Nanobody design against an ACT domain-containing protein

The target is an ACT domain-containing protein from Alphaproteobacteria: MRADPSGAAAPSQATASAPHPHRVTCFAIRACADPGLMPRVLEVFAKRSLTPERWHADRMGPERDELAIDVQVADLSQHESAFLARLLRQIWGVEAVLTSDKDFA

The starting nanobody, numbered sequentially along its chain, is: QVQLQESGGGLVAAGGSLRLSCAASGNVYRIFQMGWYRQAPGKERELVASIKASGTIEYADSVKGRFTISRDNAKNTVYLAMASLKPEDTAVYYCAALVLYRPAGSPGRRGIGLYWGQGTQVTVSS

Folding the sequences together gives this model.
């Protein structure tokens, strides 16, 4: 079987510095719409020198008193993700935290 | 305008029990979460237990199995039953509540705030 020398061995064609992370953890958070809630959520990451790749929140609920929050952080281990989710759940006003991962080549 | 009234602290021998209570009063529309923090002399305030509107409960590891948080929604009251007390449980215990209220003069608006009680002393002697 002939390997394509330019294609099969193209580690030289892989970007030496990929602009994107290999893995992103998404934290889906439901919480009360306390004006201080998003600062407290983001502080969890800031205290650990983590800059999220993305964060977004929408007001929701029948009295518009809830937030649906999406925070995405690159290159966390499974242990780090579980630890951060535990810290987020301890924030007063946070009702639920779900994590999921996205992999990028 | 929300006020938290604590009661039930005191002096108790090691191995004994106490029950703290905290009632929220005033312009309360909804309570998202209530619970207890404690602060021993020279230490930072730490969470003891909390209960969310959903019924979800969290305990500090140091009190699991000994303390029980509960609530009476009709009275906007949270309780902390403390059993098997140890000298290291000695602290001022503060009630906290995250409350949705209606600000005066703005009937269409909602305010959300975290409120604290004045604290009640719990002392556990050897």
């Amino acid at each position: 079987m002939r390997a394509d020398p330019s294609g099969a061995a193209a580690p030289s064609q892989a970007t030496a510095s990929a602009p994107h992370p290999h893995r992103v953890t998404c934290f889906a958070i439901r919480a009360c719409a306390d004006p201080g809630l998003m600062p407290r959520v983001l502080e969890v990451f800031a205290k650990r020198s983590l800059t999220p790749e993305r964060w977004h929140a929408d007001r929701m609920g029948p009295e518009r008193d809830e937030l649906a929050i999406d925070v995405q952080v690159a290159d966390l281990s499974q242990h780090e993700s579980a630890f951060l989710a535990r810290l987020l759940r301890q924030i007063w006003g946070v009702e639920a935290v779900l994590t999921s991962d996205k992999d990028f080549a | 305008q929300v006020q938290l009234q604590e009661s039930g602290g005191g002096l108790v021998a090691a191995g004994g029990s106490l029950r703290l209570s905290c009632a929220a009063s005033g312009n309360v529309y909804r309570i998202f979460q209530m619970g207890w923090y404690r602060q021993a002399p020279g230490k930072e305030r730490e969470l003891v237990a909390s209960i969310k509107a959903s019924g979800t409960i969290e305990y500090a590891d140091s009190v699991k199995g000994r303390f029980t948080i509960s609530r009476d929604n009709a009275k906007n009251t949270v309780y902390l039953a403390m059993a098997s007390l140890k000298p290291e449980d000695t602290a001022v215990y503060y009630c906290a509540a995250l409350v949705l209220y209606r600000p005066a003069g703005s009937p269409g608006r909602r305010g959300i705030g975290l409120y604290w009680g004045q604290g009640t002393q719990v002392t556990v002697s050897s």

All structures and binding effects described here come from computation, not measurement.

The first candidate is Glu58Asp/Leu100Trp. In the starting design, which serves as the baseline, Glu58 of CDR2 grazes the target's Arg89 and Gln90, and Leu100 of CDR3 grazes its Asp65. The pair is predicted to be tolerated, with no real gain, and the baseline stays. Asp58 only brushes Gln90, while Trp100 and the binder's Ile112 now pack against the target's Cys32, with Trp100 also covering Asp65. There appears to be room for a large ring here, but the extra contact brings no net benefit.

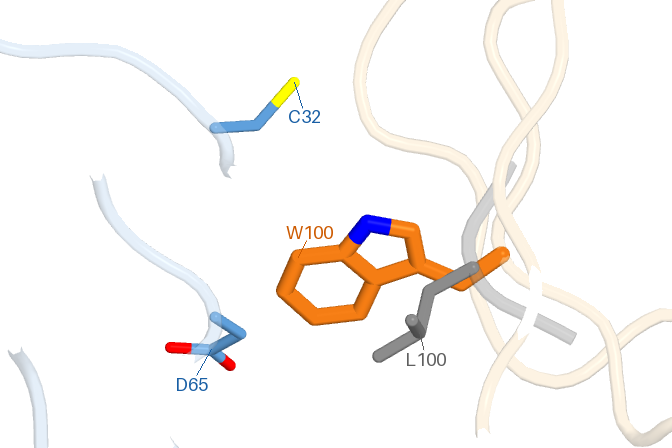
Leu100Trp beside the target's Cys32 and Asp65, with the old side chain gray, the new one orange and target residues blue. Each close-up shows one of several predicted models, with close polar atoms joined by dashes; the discussion ignores those that don't recur across predictions.

Next comes Lys52Arg/Leu98Gln. Lys52 in CDR2 hydrogen bonds to the backbone of the target's Arg89 and Val94 and lies against Glu95, while Leu98 in CDR3 packs against the target's Cys32 and Trp92. This candidate is expected to be a far weaker binder and is dropped. It yields no reliable binding pose. Arginine may not fit where the compact lysine tip meets the backbone, and glutamine puts a polar amide against a greasy surface, but either swap could be responsible.

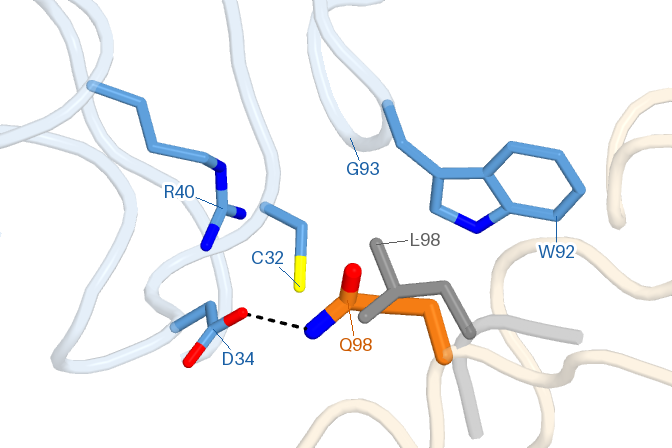
Leu98Gln with the target's Cys32, Asp34, Arg40, Trp92 and Gly93.

Phe32Leu/Ser54Asp changes a CDR1 ring that rests on the target's Cys32 and Asp65, and a CDR2 serine that hydrogen bonds to its Glu95. The calculation finds little difference, so the baseline is unchanged. Leu32 hardly reaches Cys32, and Asp54 makes no lasting contact. The binder's Gln33 and Lys52 lose hydrogen bonds to the backbone of the target's Gly93 and Arg89, respectively. Meanwhile Arg110 takes over from Arg30 in pairing with the target's Asp65, and Ile112 gains contact with Cys32, which may offset the losses.

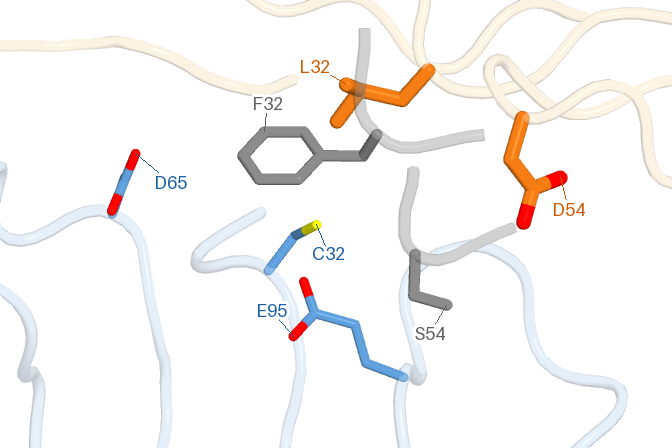
Phe32Leu/Ser54Asp near the target's Cys32, Asp65 and Glu95.

Phe32Arg on its own replaces the same ring over the target's Cys32 and Asp65. It is disfavored by the calculation and is not kept. Arg32 still packs on Cys32 and forms salt bridges with the target's Asp65 and Glu95. However, the binder's Lys52 and Ser54 both lose Glu95, and Lys52 also loses its bond to the Arg89 backbone. The arginine seems to compete with CDR2 for Glu95, a cost that new contacts elsewhere do not repay.

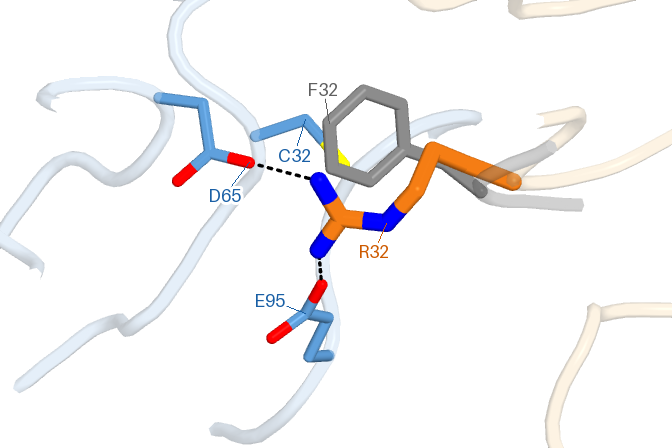
Phe32Arg with the target's Cys32, Asp65 and Glu95.

In Phe32His/Glu58Gly, that phenylalanine changes along with the glutamate that skims the target's Arg89 and Gln90. The result is a poorer predicted binder, and it is set aside. His32 keeps Cys32 but not Asp65, Gly58 has no stable contact, and the binder's Lys52 again lets go of the Arg89 backbone. A smaller, more polar ring may cover this surface less well, and glycine may loosen CDR2.

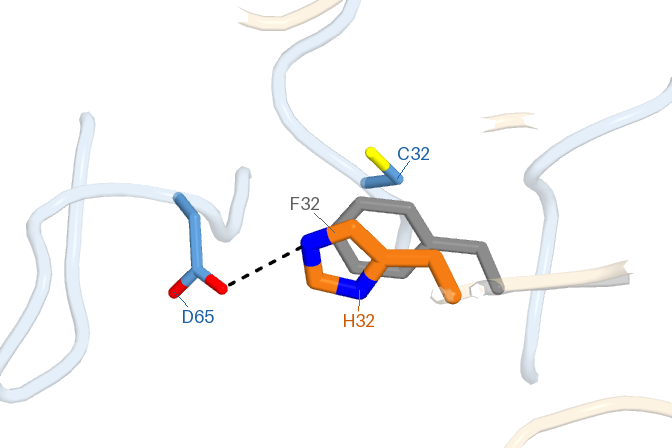
Phe32His next to the target's Cys32 and Asp65.

Gly35Thr/Ser50Pro/Arg110Tyr involves all three CDRs. Gly35 lies at the edge of the target's Trp92, Ser50 packs against that residue, and Arg110 forms a salt bridge with the target's Glu63. The combination is predicted to be severely damaging and is discarded. No dependable pose emerges. Proline could distort the strand beside Trp92 and threonine could crowd the ring, although the three effects cannot be separated.

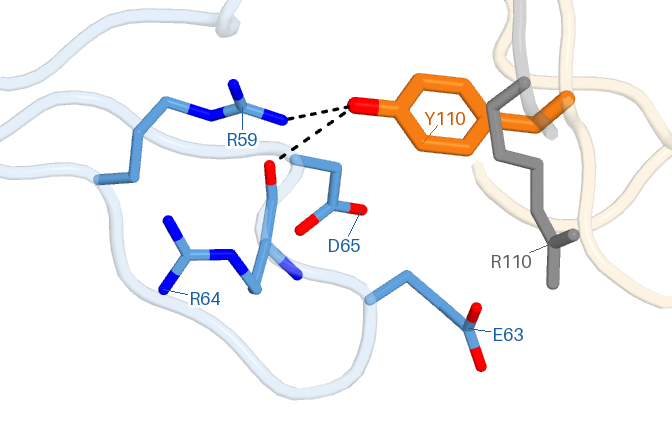
Arg110Tyr with the target's Arg59, Glu63, Arg64 and Asp65.

The following candidate is Gln33Arg/Gly35Ser/Leu100Gln. Gln33 in CDR1 packs on the target's Trp92 and hydrogen bonds to the Gly93 backbone, while Gly35 and Leu100 lightly touch the target's Trp92 and Asp65, respectively. These swaps are expected to reduce affinity and are not adopted. The nanobody docks differently, with Arg33 against the target's Cys32 and paired with Asp65 and Glu95, and neither Ser35 nor Gln100 holds a contact. The acidic residues may draw the arginine away from the place glutamine filled beside Trp92.

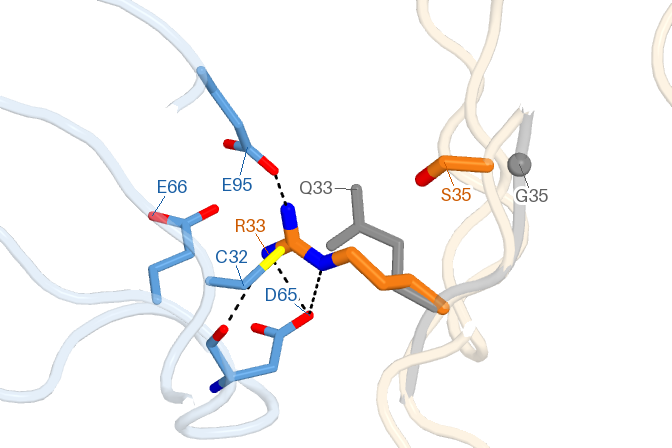
Gln33Arg/Gly35Ser, with the old binder laid onto the new pose, near the target's Cys32, Asp65, Glu66 and Glu95.

Ala53Arg/Arg110Leu alters a CDR2 alanine that just reaches the target's Glu95 and the CDR3 arginine paired with its Glu63. The calculation favors this candidate, which becomes the baseline. Arg53 makes a salt bridge with the target's Glu66, whereas Leu110 only skims Glu63. The old salt bridge is evidently dispensable, and positive charge may be more useful at position 53, though neither swap is tested alone.

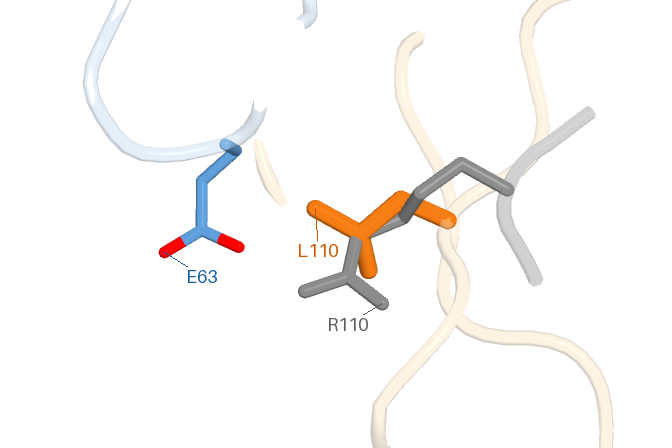
Arg110Leu beside the target's Glu63.

Arg53Ala/Leu98Ile removes the arginine now paired with the target's Glu66 and reshapes the leucine on its Cys32 and Trp92. A weaker binder is expected, so the baseline holds. Ala53 has no persistent contact, and the binder's Lys52 stops packing on the target's Val94. Ile98 keeps both of leucine's partners, which makes the lost salt bridge a plausible cause, although isoleucine's different branching could also matter.

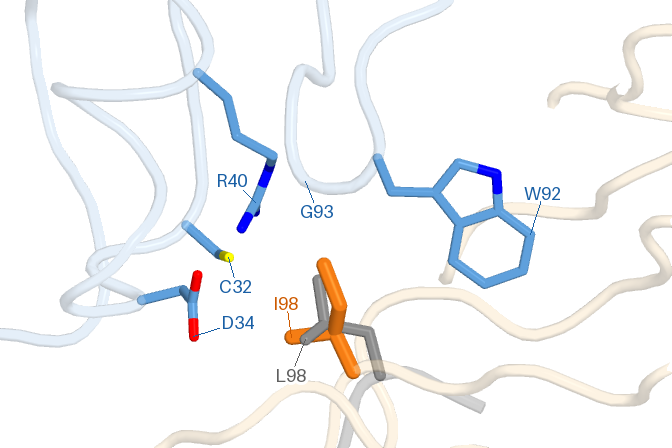
Leu98Ile with the target's Cys32, Asp34, Arg40, Trp92 and Gly93.

Arg30Lys/Thr56Ala/Glu58Gln follows. Arg30 in CDR1 pairs with the target's Asp65, Thr56 in CDR2 has no regular partner, and Glu58 hydrogen bonds to the target's Gln90 in this baseline. Together the swaps are expected to enhance affinity, and all three are carried forward. Lys30 bridges both Asp65 and Glu66, while the binder's Arg53 gives up Glu66. Ala56 stays clear of the target, and Gln58 packs against Gln90. Lysine may sit well between the neighboring acids, and removing a negative charge may help against an acidic surface.

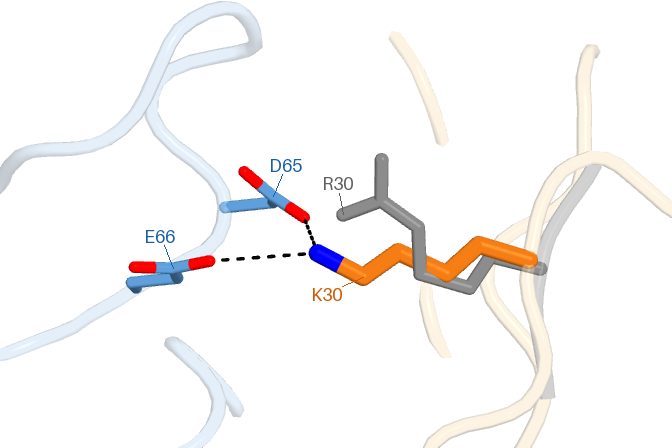
Arg30Lys with the target's Asp65 and Glu66.

Lys30Arg/Arg53Ala/Gln58Glu restores three starting residues. It replaces the lysine on the target's Asp65 and Glu66, the arginine that now only grazes Glu95, and the glutamine on Gln90. This is a poorer predicted binder and is not retained. Arg30 makes the same salt bridges, Ala53 still grazes Glu95, and Glu58 hydrogen bonds to Gln90, so the contacts offer little explanation. The loss of net positive charge is one possibility.

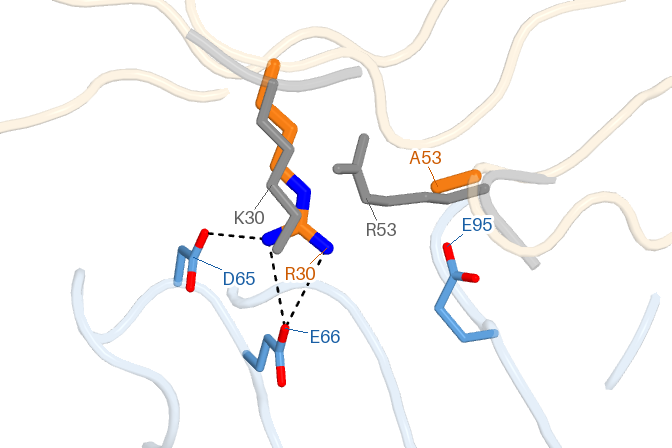
Lys30Arg/Arg53Ala near the target's Asp65, Glu66 and Glu95.

In Met34Tyr/Gly35Thr/Arg53Tyr, the first two binder residues lie in CDR1 at the fringe of the target's Trp92, and the third lies at the fringe of its Glu95. The set is predicted to be damaging, leaving the baseline in place. Thr35 packs on Trp92, Tyr34 loses touch with it, and Tyr53 remains marginal. The binder's Ser50 comes off Trp92, and its Tyr29 and Gln33 lose hydrogen bonds to the target's Glu63 and Gly93 backbone, respectively. Added bulk may push the tryptophan out of its seat.

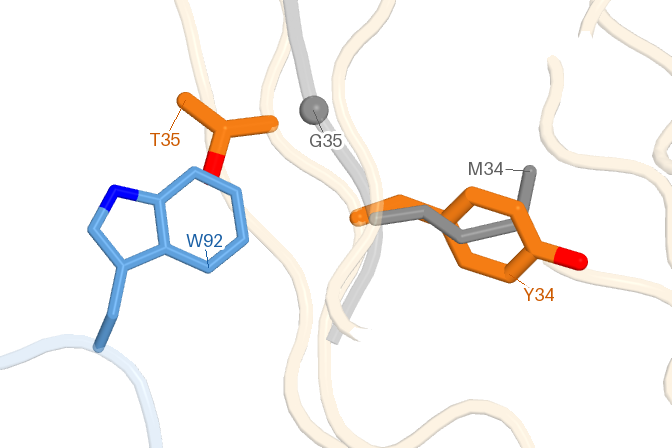
Met34Tyr/Gly35Thr beside the target's Trp92.

Phe32Ala/Ser54Pro returns to the ring on the target's Cys32 and Asp65 and to the serine, whose backbone hydrogen bonds to the target's Glu95. It is strongly disfavored by the calculation and is dropped. Ala32 scarcely reaches Cys32, and Pro54 has no firm contact. The binder's Lys30 loses Glu66 and its Lys52 loses Arg89 and Glu95, though CDR3 picks up contacts with the target's Glu63 and Asp65. Alanine probably leaves a gap, and proline has no backbone NH to offer Glu95. Both changes are harsher than the leucine and aspartate tolerated earlier.

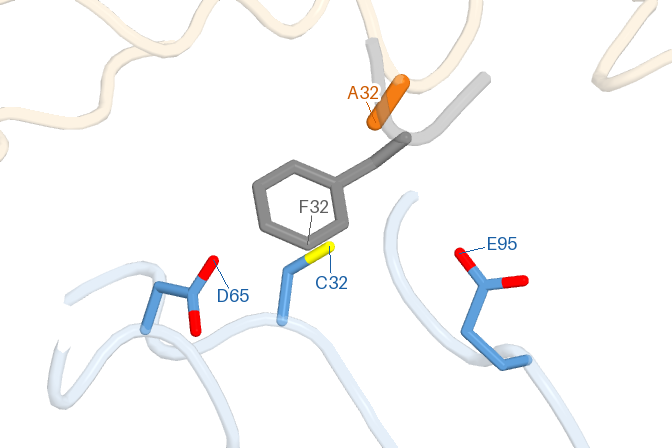
Phe32Ala with the target's Cys32, Asp65 and Glu95.

Gly111Lys is a single swap at a CDR3 position with no consistent target contact. It is predicted to be advantageous and joins the baseline. Lys111 makes no lasting contact either, but the binder's Leu100 now packs on the target's Glu63. The effect is presumably indirect, through a less flexible loop or longer-range attraction to the acidic patch.

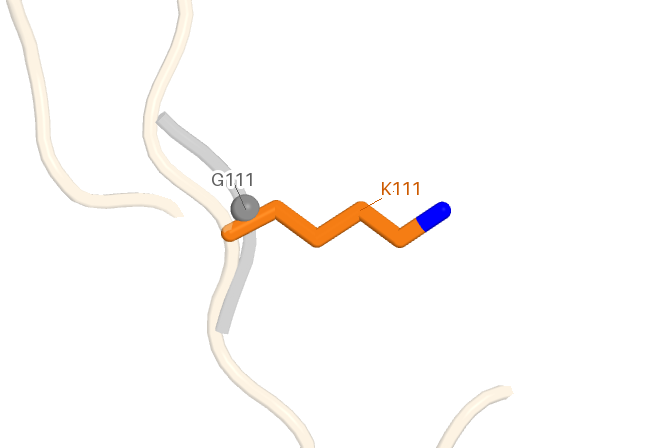
Gly111Lys, with no target residue close enough to be drawn.

Arg53Lys/Gln58Glu changes the CDR2 residues that brush the target's Glu95 and pack on its Gln90. Predicted binding is essentially unchanged, and the baseline is kept. Lys53 and Glu58 touch those same partners only lightly. Lysine preserves the charge at 53, and the result suggests that glutamine at 58 is not essential and that net charge alone does not decide the outcome.

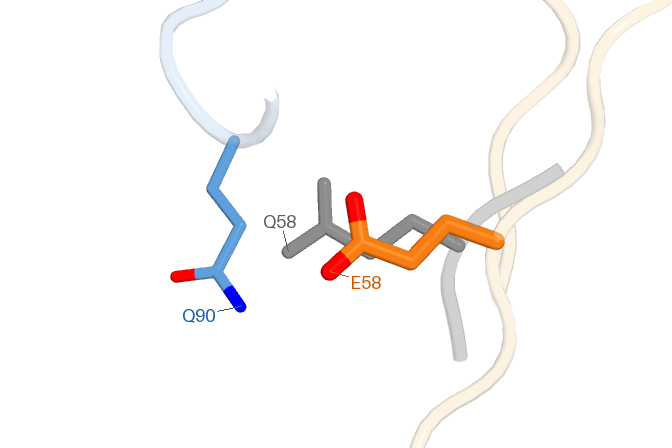
Gln58Glu beside the target's Gln90.

Leu98Gly removes the CDR3 side chain that packs against the target's Cys32 and Trp92. It is expected to reduce affinity sharply and is not kept. Gly98 keeps only a trace of contact with Trp92, and the pose shifts. The binder's Ser50 leaves Trp92, its Lys30 loses Glu66, and its Phe32 slides from Asp65 toward the target's Gly93. The leucine probably fills a hydrophobic space that holds the surrounding interface in register.

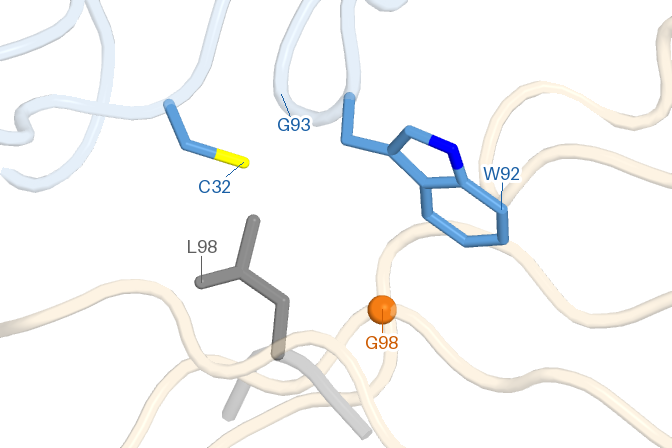
Leu98Gly with the target's Cys32, Trp92 and Gly93.

The best design overall carries Arg30Lys/Ala53Arg/Thr56Ala/Glu58Gln/Arg110Leu/Gly111Lys. It is a far better predicted binder than the starting nanobody, and its interface is modelled with confidence.

Its sequence is: QVQLQESGGGLVAAGGSLRLSCAASGNVYKIFQMGWYRQAPGKERELVASIKRSGAIQYADSVKGRFTISRDNAKNTVYLAMASLKPEDTAVYYCAALVLYRPAGSPGRLKIGLYWGQGTQVTVSS

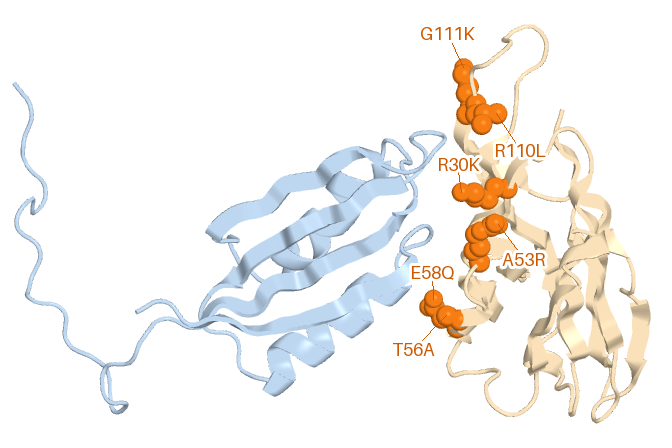
The whole final complex, with the target pale blue, the binder pale orange and side chains that differ from the start as orange spheres.

The predictions favor a binder that encloses the target's loop residue Trp92. Gln33, Ser50, Ala96, Leu98, Leu114 and the framework residues Tyr37 and Leu47 surround it, with Tyr37 adding a hydrogen bond. Leu98, which also covers the target's Cys32, is the most clearly supported of these, and glycine is preferred at 35, where every candidate with a larger residue fares worse. Nearby, binder position 32 suits a sizable hydrophobic side chain such as phenylalanine or leucine, and Ile112 covers the target's Ala33 and Asp34.

Around this core, the modelled interface uses Gln33 and Lys52 to hydrogen bond to the target's backbone, Ser54 to hold Glu95, and Lys30 to pair with Asp65 and Glu66. Tyr29, Leu100 and Leu110 lie against the target's Glu63, which needs no salt bridge. The calculations also favor a basic residue at binder position 53 and lysine at 111, while position 58 is permissive. They argue against arginine at 32 and against shrinking Leu98. Less certainly, because these swaps come only in combinations, they discourage arginine at 33 or 52, proline at 50 or 54, and a polar residue at 98. A new salt bridge appears to be a poor trade when it displaces the contacts around Trp92 and Glu95.